Student: The target is a putative nucleic-acid-binding protein from Hoeflea: MKRLAVDTNNLVRLLVRDDSTQWDTARALFEANHVVLVLSVLLETEWVLRSRFDYGRETISSLFDALARTEMVELHEPERTERVLAAYRAGMDFADAVHVSGVRAGESFATFDKDLARRAGSHFKTVSVELAS

The starting design is a 94-residue minibinder: GKEERKKEIRAEIKELEDLLEESKTISPDEFVKKLAKLAGDDPELMKLISLYNPASAAASAGVKGEAGQAVLLLLQIAYKVMMKIASLKEELKQ

How does it sit?

Tutor: All structures and binding outcomes here are computed, not measured. The binder docks mainly through its fourth helix, laying Val71, Leu72, Leu75 and Tyr79 on a largely hydrophobic target surface. Binder Lys64, Gly68 and Gln69 make hydrogen bonds around the start of that helix.

Student: The first candidate changes binder Val71 to Ile and Tyr79 to Lys. The valine rests on target Leu14, Trp23 and Arg27, the tyrosine on target Glu71 and Met72. Is this affinity-enhancing, affinity-reducing or neutral?

Tutor: Strongly affinity-reducing, by prediction. No reliable binding pose emerges, and neither substitution can be blamed individually.

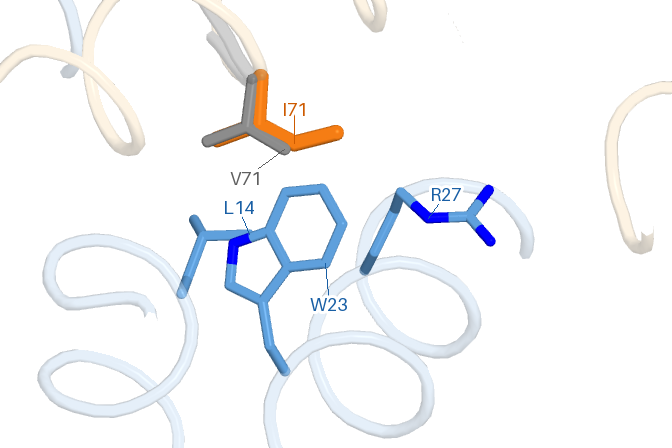
Val71 to Ile beside target Leu14, Trp23 and Arg27, with the old side chain gray, the new one orange and target residues blue. Only one of the repeated predictions is pictured each time, with dashes for its possible hydrogen bonds; the text follows the consensus of the predictions, so the two can differ.

Student: How do Leu72 to Trp and Gln76 to Tyr together compare with the best design so far? The leucine contacts target Leu15, Ala66 and Leu67; the glutamine hydrogen-bonds to target Glu71's backbone.

Tutor: They are predicted to underperform badly, leaving the docking uncertain. Tryptophan may be too bulky for the leucine's site, though the tyrosine could contribute.

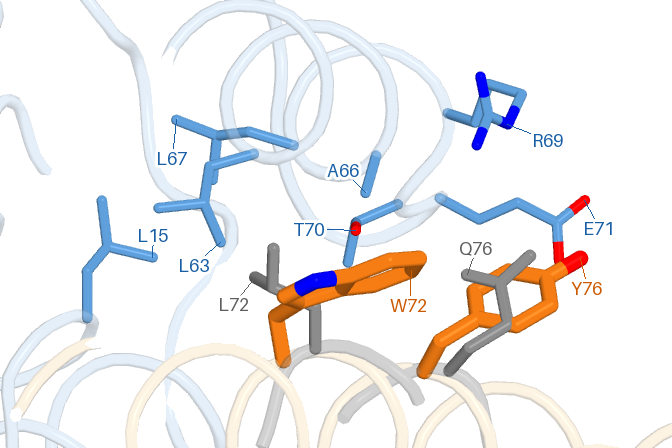
Leu72 to Trp and Gln76 to Tyr, overlaid on the earlier pose near target Leu15, Ala66, Leu67 and Glu71.

Student: Binder Leu38, in the second helix, has no steady target contact. Would I be glad or sorry to order Leu38 to Glu?

Tutor: Neither; predicted binding is about unchanged, so it isn't kept. Binder Leu75 picks up target Thr70, but the glutamate makes no lasting contact, which may explain the tolerance.

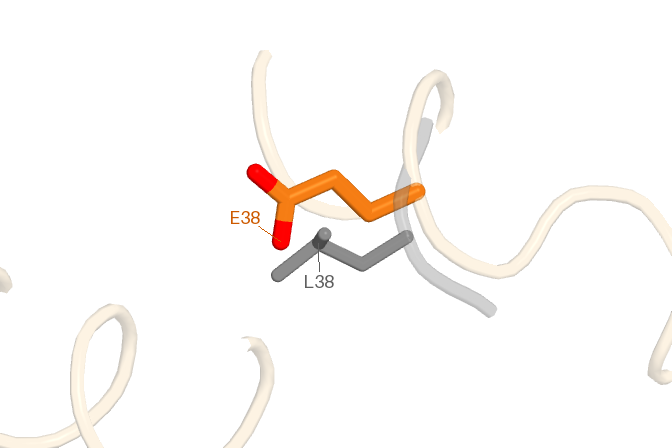
Leu38 to Glu, with no target residue close enough to draw.

Student: Would Tyr79 to Asn, replacing the ring against target Glu71 and Met72, mature affinity?

Tutor: No, predicted affinity erodes sharply, and the binder finds no convincing placement. A small polar side chain probably cannot replace the ring's broad packing surface.

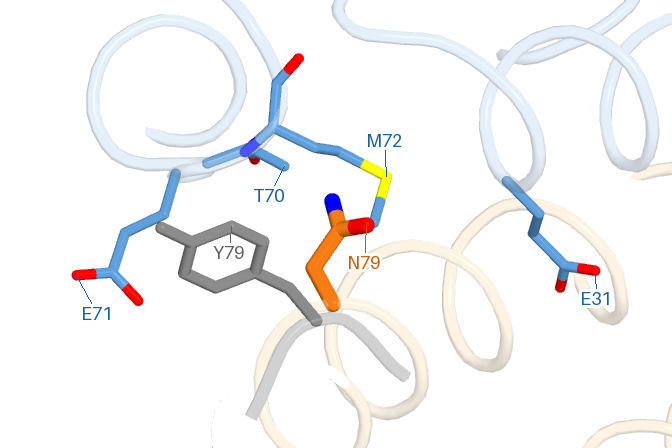
Tyr79 to Asn, overlaid on the earlier pose near target Glu71 and Met72.

Student: Binder Gly68 shares a backbone-to-backbone hydrogen bond with target Leu15. Would Gly68 to Ile bind weaker or stronger?

Tutor: Much weaker is the prediction, with no dependable pose. Glycine likely lets the backbones approach more closely than a branched side chain allows.

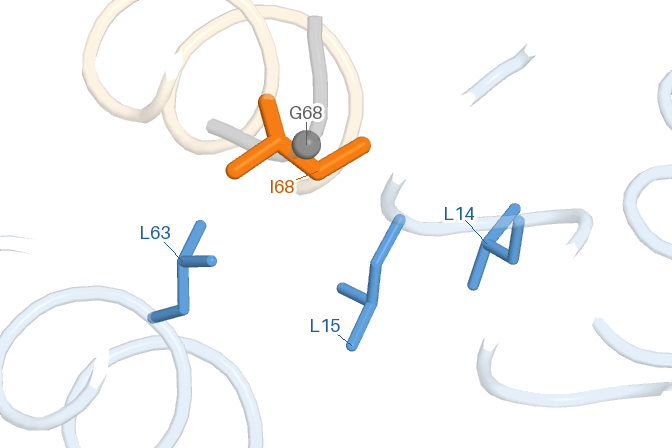
Gly68 to Ile beside target Leu14, Leu15 and Leu63.

Student: What about Gly65 to Ile with Leu72 to Gly? The loop glycine grazes target Tyr55, Thr59 and Leu63, while the leucine sits against target Leu15, Ala66 and Leu67. Is binding helped or compromised?

Tutor: Modelled binding is severely compromised, and the pose is unresolved. Removing the leucine could leave a hydrophobic gap, and isoleucine could crowd the loop; their effects can't be separated.

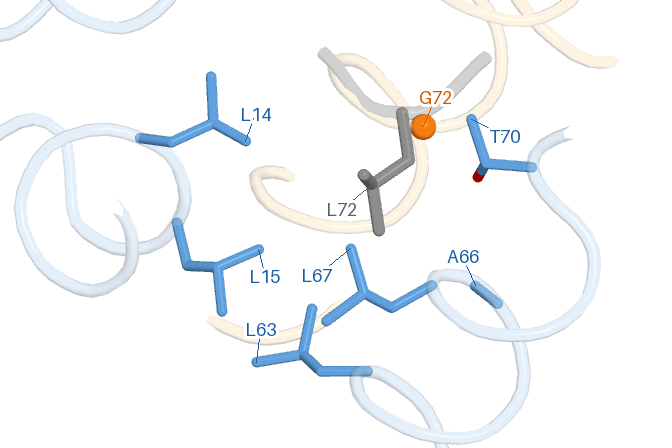
Leu72 to Gly, overlaid on the earlier pose near target Leu15, Ala66 and Leu67.

Student: Binder Ala67, early in the fourth helix, brushes target Leu15, Val16 and Arg17. How would you classify Ala67 to Gly?

Tutor: As a large loss of predicted affinity. The glycine holds no steady contact, and neighbouring Gly68 loses its hydrogen bond to target Leu15. Extra flexibility may loosen this end of the helix.

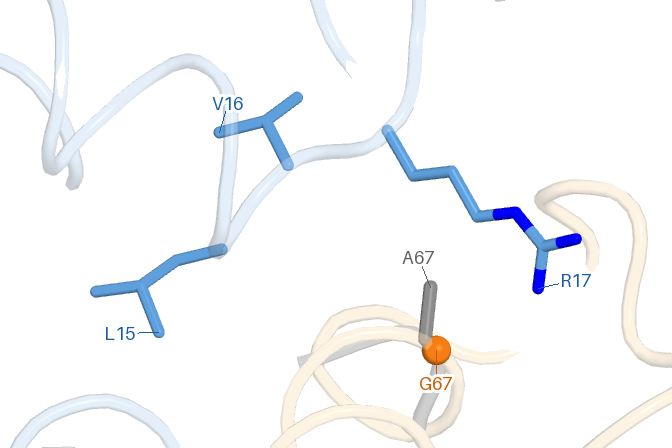
Ala67 to Gly beside target Leu15, Val16 and Arg17.

Student: Evaluate Lys64 to Ile with Gln76 to Pro. The loop lysine hydrogen-bonds to the backbones of target Phe53 and Asp54, forms a salt bridge with that aspartate and leans on target Tyr55. The glutamine engages target Glu71.

Tutor: The pair is expected to fall far short of the best design so far, and it docks unconvincingly. Isoleucine cannot make lysine's polar contacts, and proline tends to break helices, so either could be responsible.

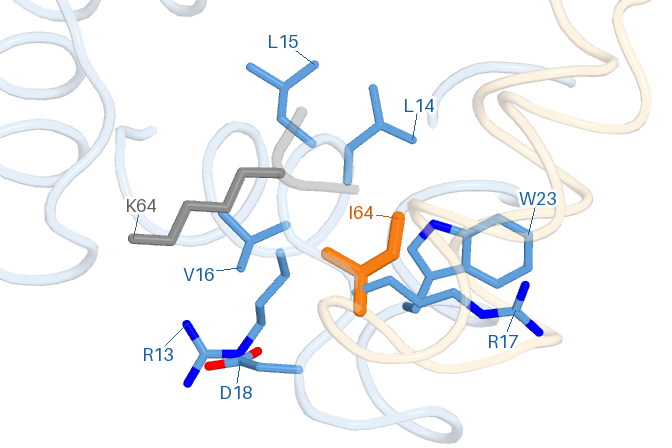
Lys64 to Ile, overlaid on the earlier pose, with target Arg13 through Asp18 and Trp23.

Student: Binder Leu51, in the third helix, has no steady target contact. Would I be glad or sorry to order Leu51 to Glu?

Tutor: Glad; predicted binding improves, and this becomes the best design so far. The glutamate makes no lasting contact either, so the contacts don't explain the gain.

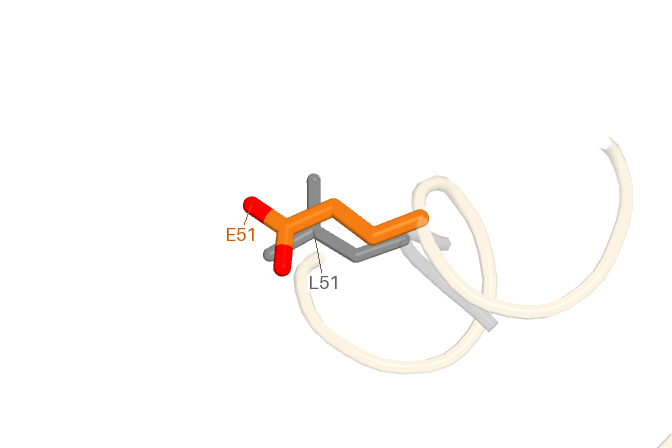
Leu51 to Glu, with no target residue close enough to draw.

Student: In that design, binder Gln76 rests against target Thr70. Is Gln76 to Arg affinity-maturing?

Tutor: No, computed affinity drops. Arginine keeps that contact, forms a salt bridge with target Glu71 and hydrogen-bonds to target Arg69's backbone, while binder Ala57's backbone gains a hydrogen bond to target Arg17. Repulsion from the nearby positive charge of target Arg69 may outweigh these additions.

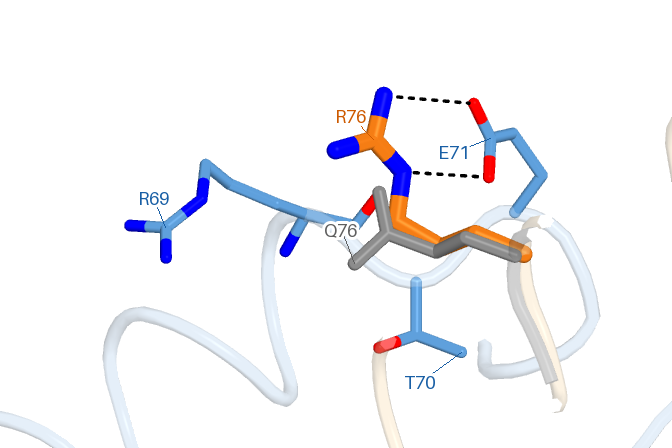
Gln76 to Arg beside target Arg69, Thr70 and Glu71.

Student: Does Leu72 to Met, against target Leu15, Ala66 and Leu67, help or compromise binding?

Tutor: It greatly compromises predicted binding, with no trustworthy pose. Methionine is also hydrophobic, so leucine's branched shape seems to matter.

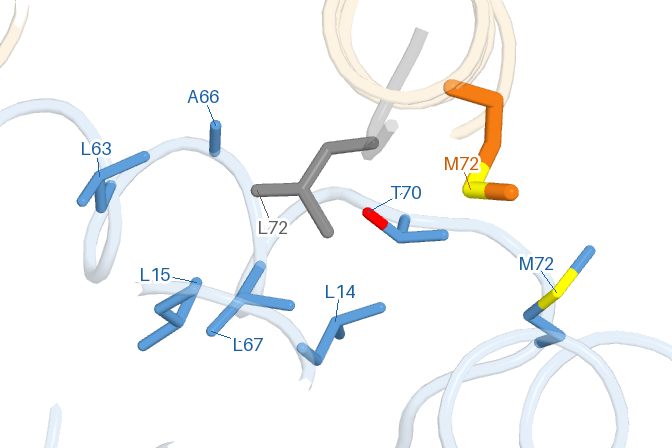
Leu72 to Met among target Leu15, Leu63, Ala66 and Leu67.

Student: Further along that helix, binder Ala78 has no steady contact, and binder Met82 touches target Met1 and Met72. Do Ala78 to Lys and Met82 to Arg together help or compromise binding?

Tutor: They are a predicted improvement, and both join Glu51 in the best design so far. Binder Lys78 lies against target Glu31 and forms a salt bridge, despite target Arg27's like charge nearby. Binder Arg82 only skims target Met1, Glu31 and Met72. The bridge may help, but neither substitution is tested alone.

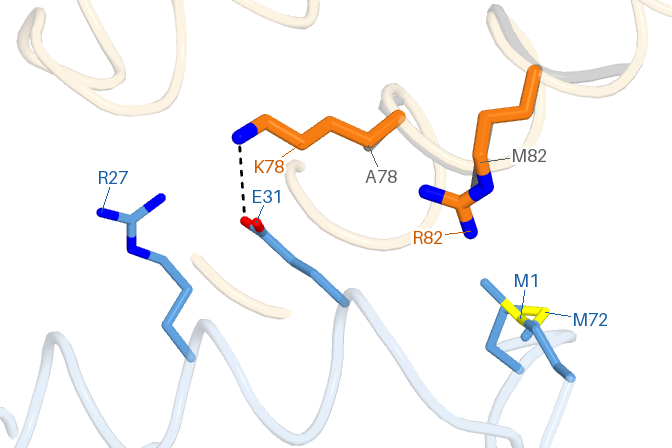
Ala78 to Lys and Met82 to Arg beside target Met1, Arg27, Glu31 and Met72.

Student: Classify Val71 to Ala, where the valine meets target Leu14, Trp23 and Arg27.

Tutor: Roughly neutral in the prediction, so valine stays. Alanine keeps those partners. Binder Ala67 and Leu74 gain contact with target Arg17 and Arg27 respectively, while binder Leu72 loses target Leu15. The helix may settle a little differently to compensate.

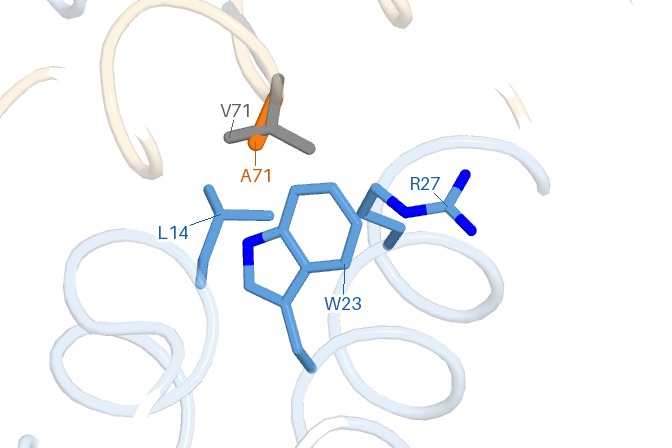
Val71 to Ala beside target Leu14, Trp23 and Arg27.

Student: How does Val71 to Phe, at that same site, compare with the best design so far?

Tutor: It is expected to underperform by a wide margin. The ring keeps valine's partners and reaches target Phe30 and Glu31, and binder Ala67 gains target Arg17. Binder Pro28 loses target Trp23, and binder Leu72 loses target Leu15. That last loss is tolerated with alanine, so crowding by the ring is the likelier cause.

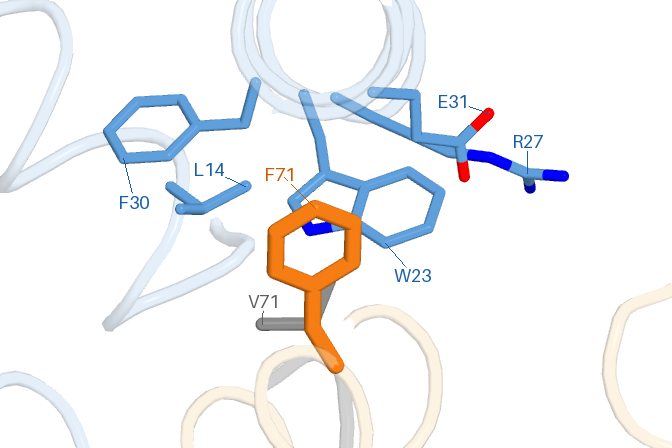
Val71 to Phe beside target Leu14, Trp23, Arg27, Phe30 and Glu31.

Student: Would I be glad or sorry to order Ala67 to Val with Lys78 to Glu? The alanine lightly touches target Leu15, Val16 and Arg17; the lysine pairs with target Glu31 near target Arg27.

Tutor: Probably sorry; predicted binding worsens. The valine settles against target Arg17, and the glutamate bridges to target Arg27 but presses against the like-charged target Glu31. The site may prefer a positive charge, though the valine could also be responsible.

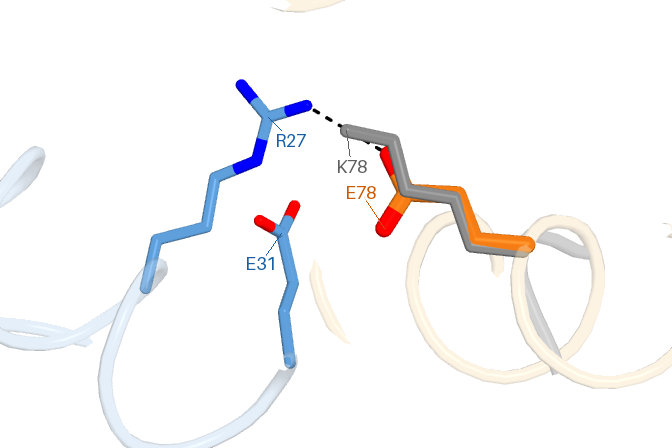
Lys78 to Glu beside target Arg27 and Glu31.

Student: Binder Gln69 hydrogen-bonds to the backbone and side chain of target Ser62 and rests on target Leu63. Would Gln69 to Glu mature affinity?

Tutor: No, computed affinity stays about flat, so glutamine remains. The backbone bond goes, the other contacts persist, and binder Ala67 gains target Arg17. Glutamate's similar shape probably preserves the fit.

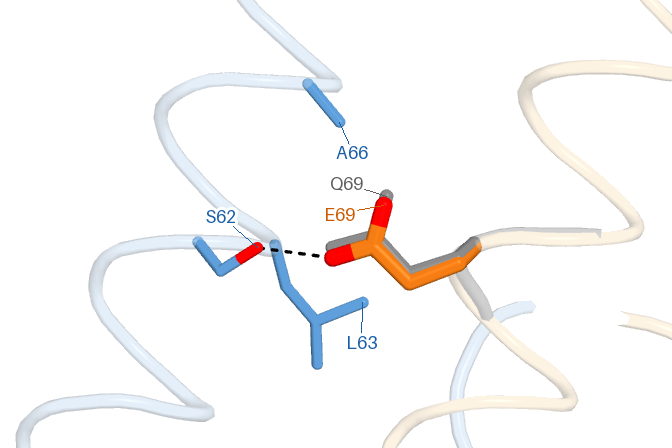
Gln69 to Glu beside target Ser62, Leu63 and Ala66.

Student: Which design is best overall?

Tutor: The one carrying Leu51 to Glu, Ala78 to Lys and Met82 to Arg, predicted to bind far better than the start, with a confidently modelled interface: GKEERKKEIRAEIKELEDLLEESKTISPDEFVKKLAKLAGDDPELMKLISEYNPASAAASAGVKGEAGQAVLLLLQIKYKVRMKIASLKEELKQ

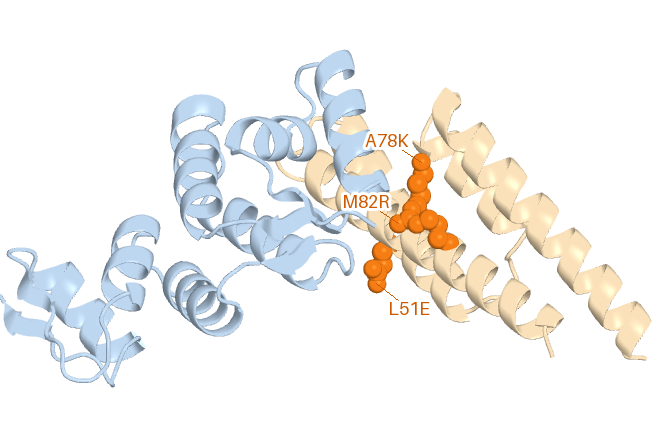
The final complex, with the target pale blue, the binder pale orange and the substituted side chains as orange spheres.

Student: What does this target want from a binder?

Tutor: The predictions favor a closely fitted helix. On the binder, that means Leu72 against target Leu15, Ala66 and Leu67, the Tyr79 ring against target Glu71 and Met72, and a small hydrophobic residue, valine or alanine, at 71 beside target Trp23. They favor keeping binder Ala67 and Gly68 where the backbone meets target Leu15. Binder Leu75 and Pro28 add packing on target Phe30 and Trp23 respectively, though neither is varied.

Around this core, the favored design pairs binder Lys64 with target Asp54 and binder Lys78 with target Glu31, although neither lysine's contribution is isolated. Glutamine or glutamate at binder position 69 serves target Ser62, and binder Glu51 helps without steady contact.

The predictions argue against bulk at binder positions 68 and 71, glycine at 67, replacing Leu72 or Tyr79, and arginine at 76, next to the target's own Arg69.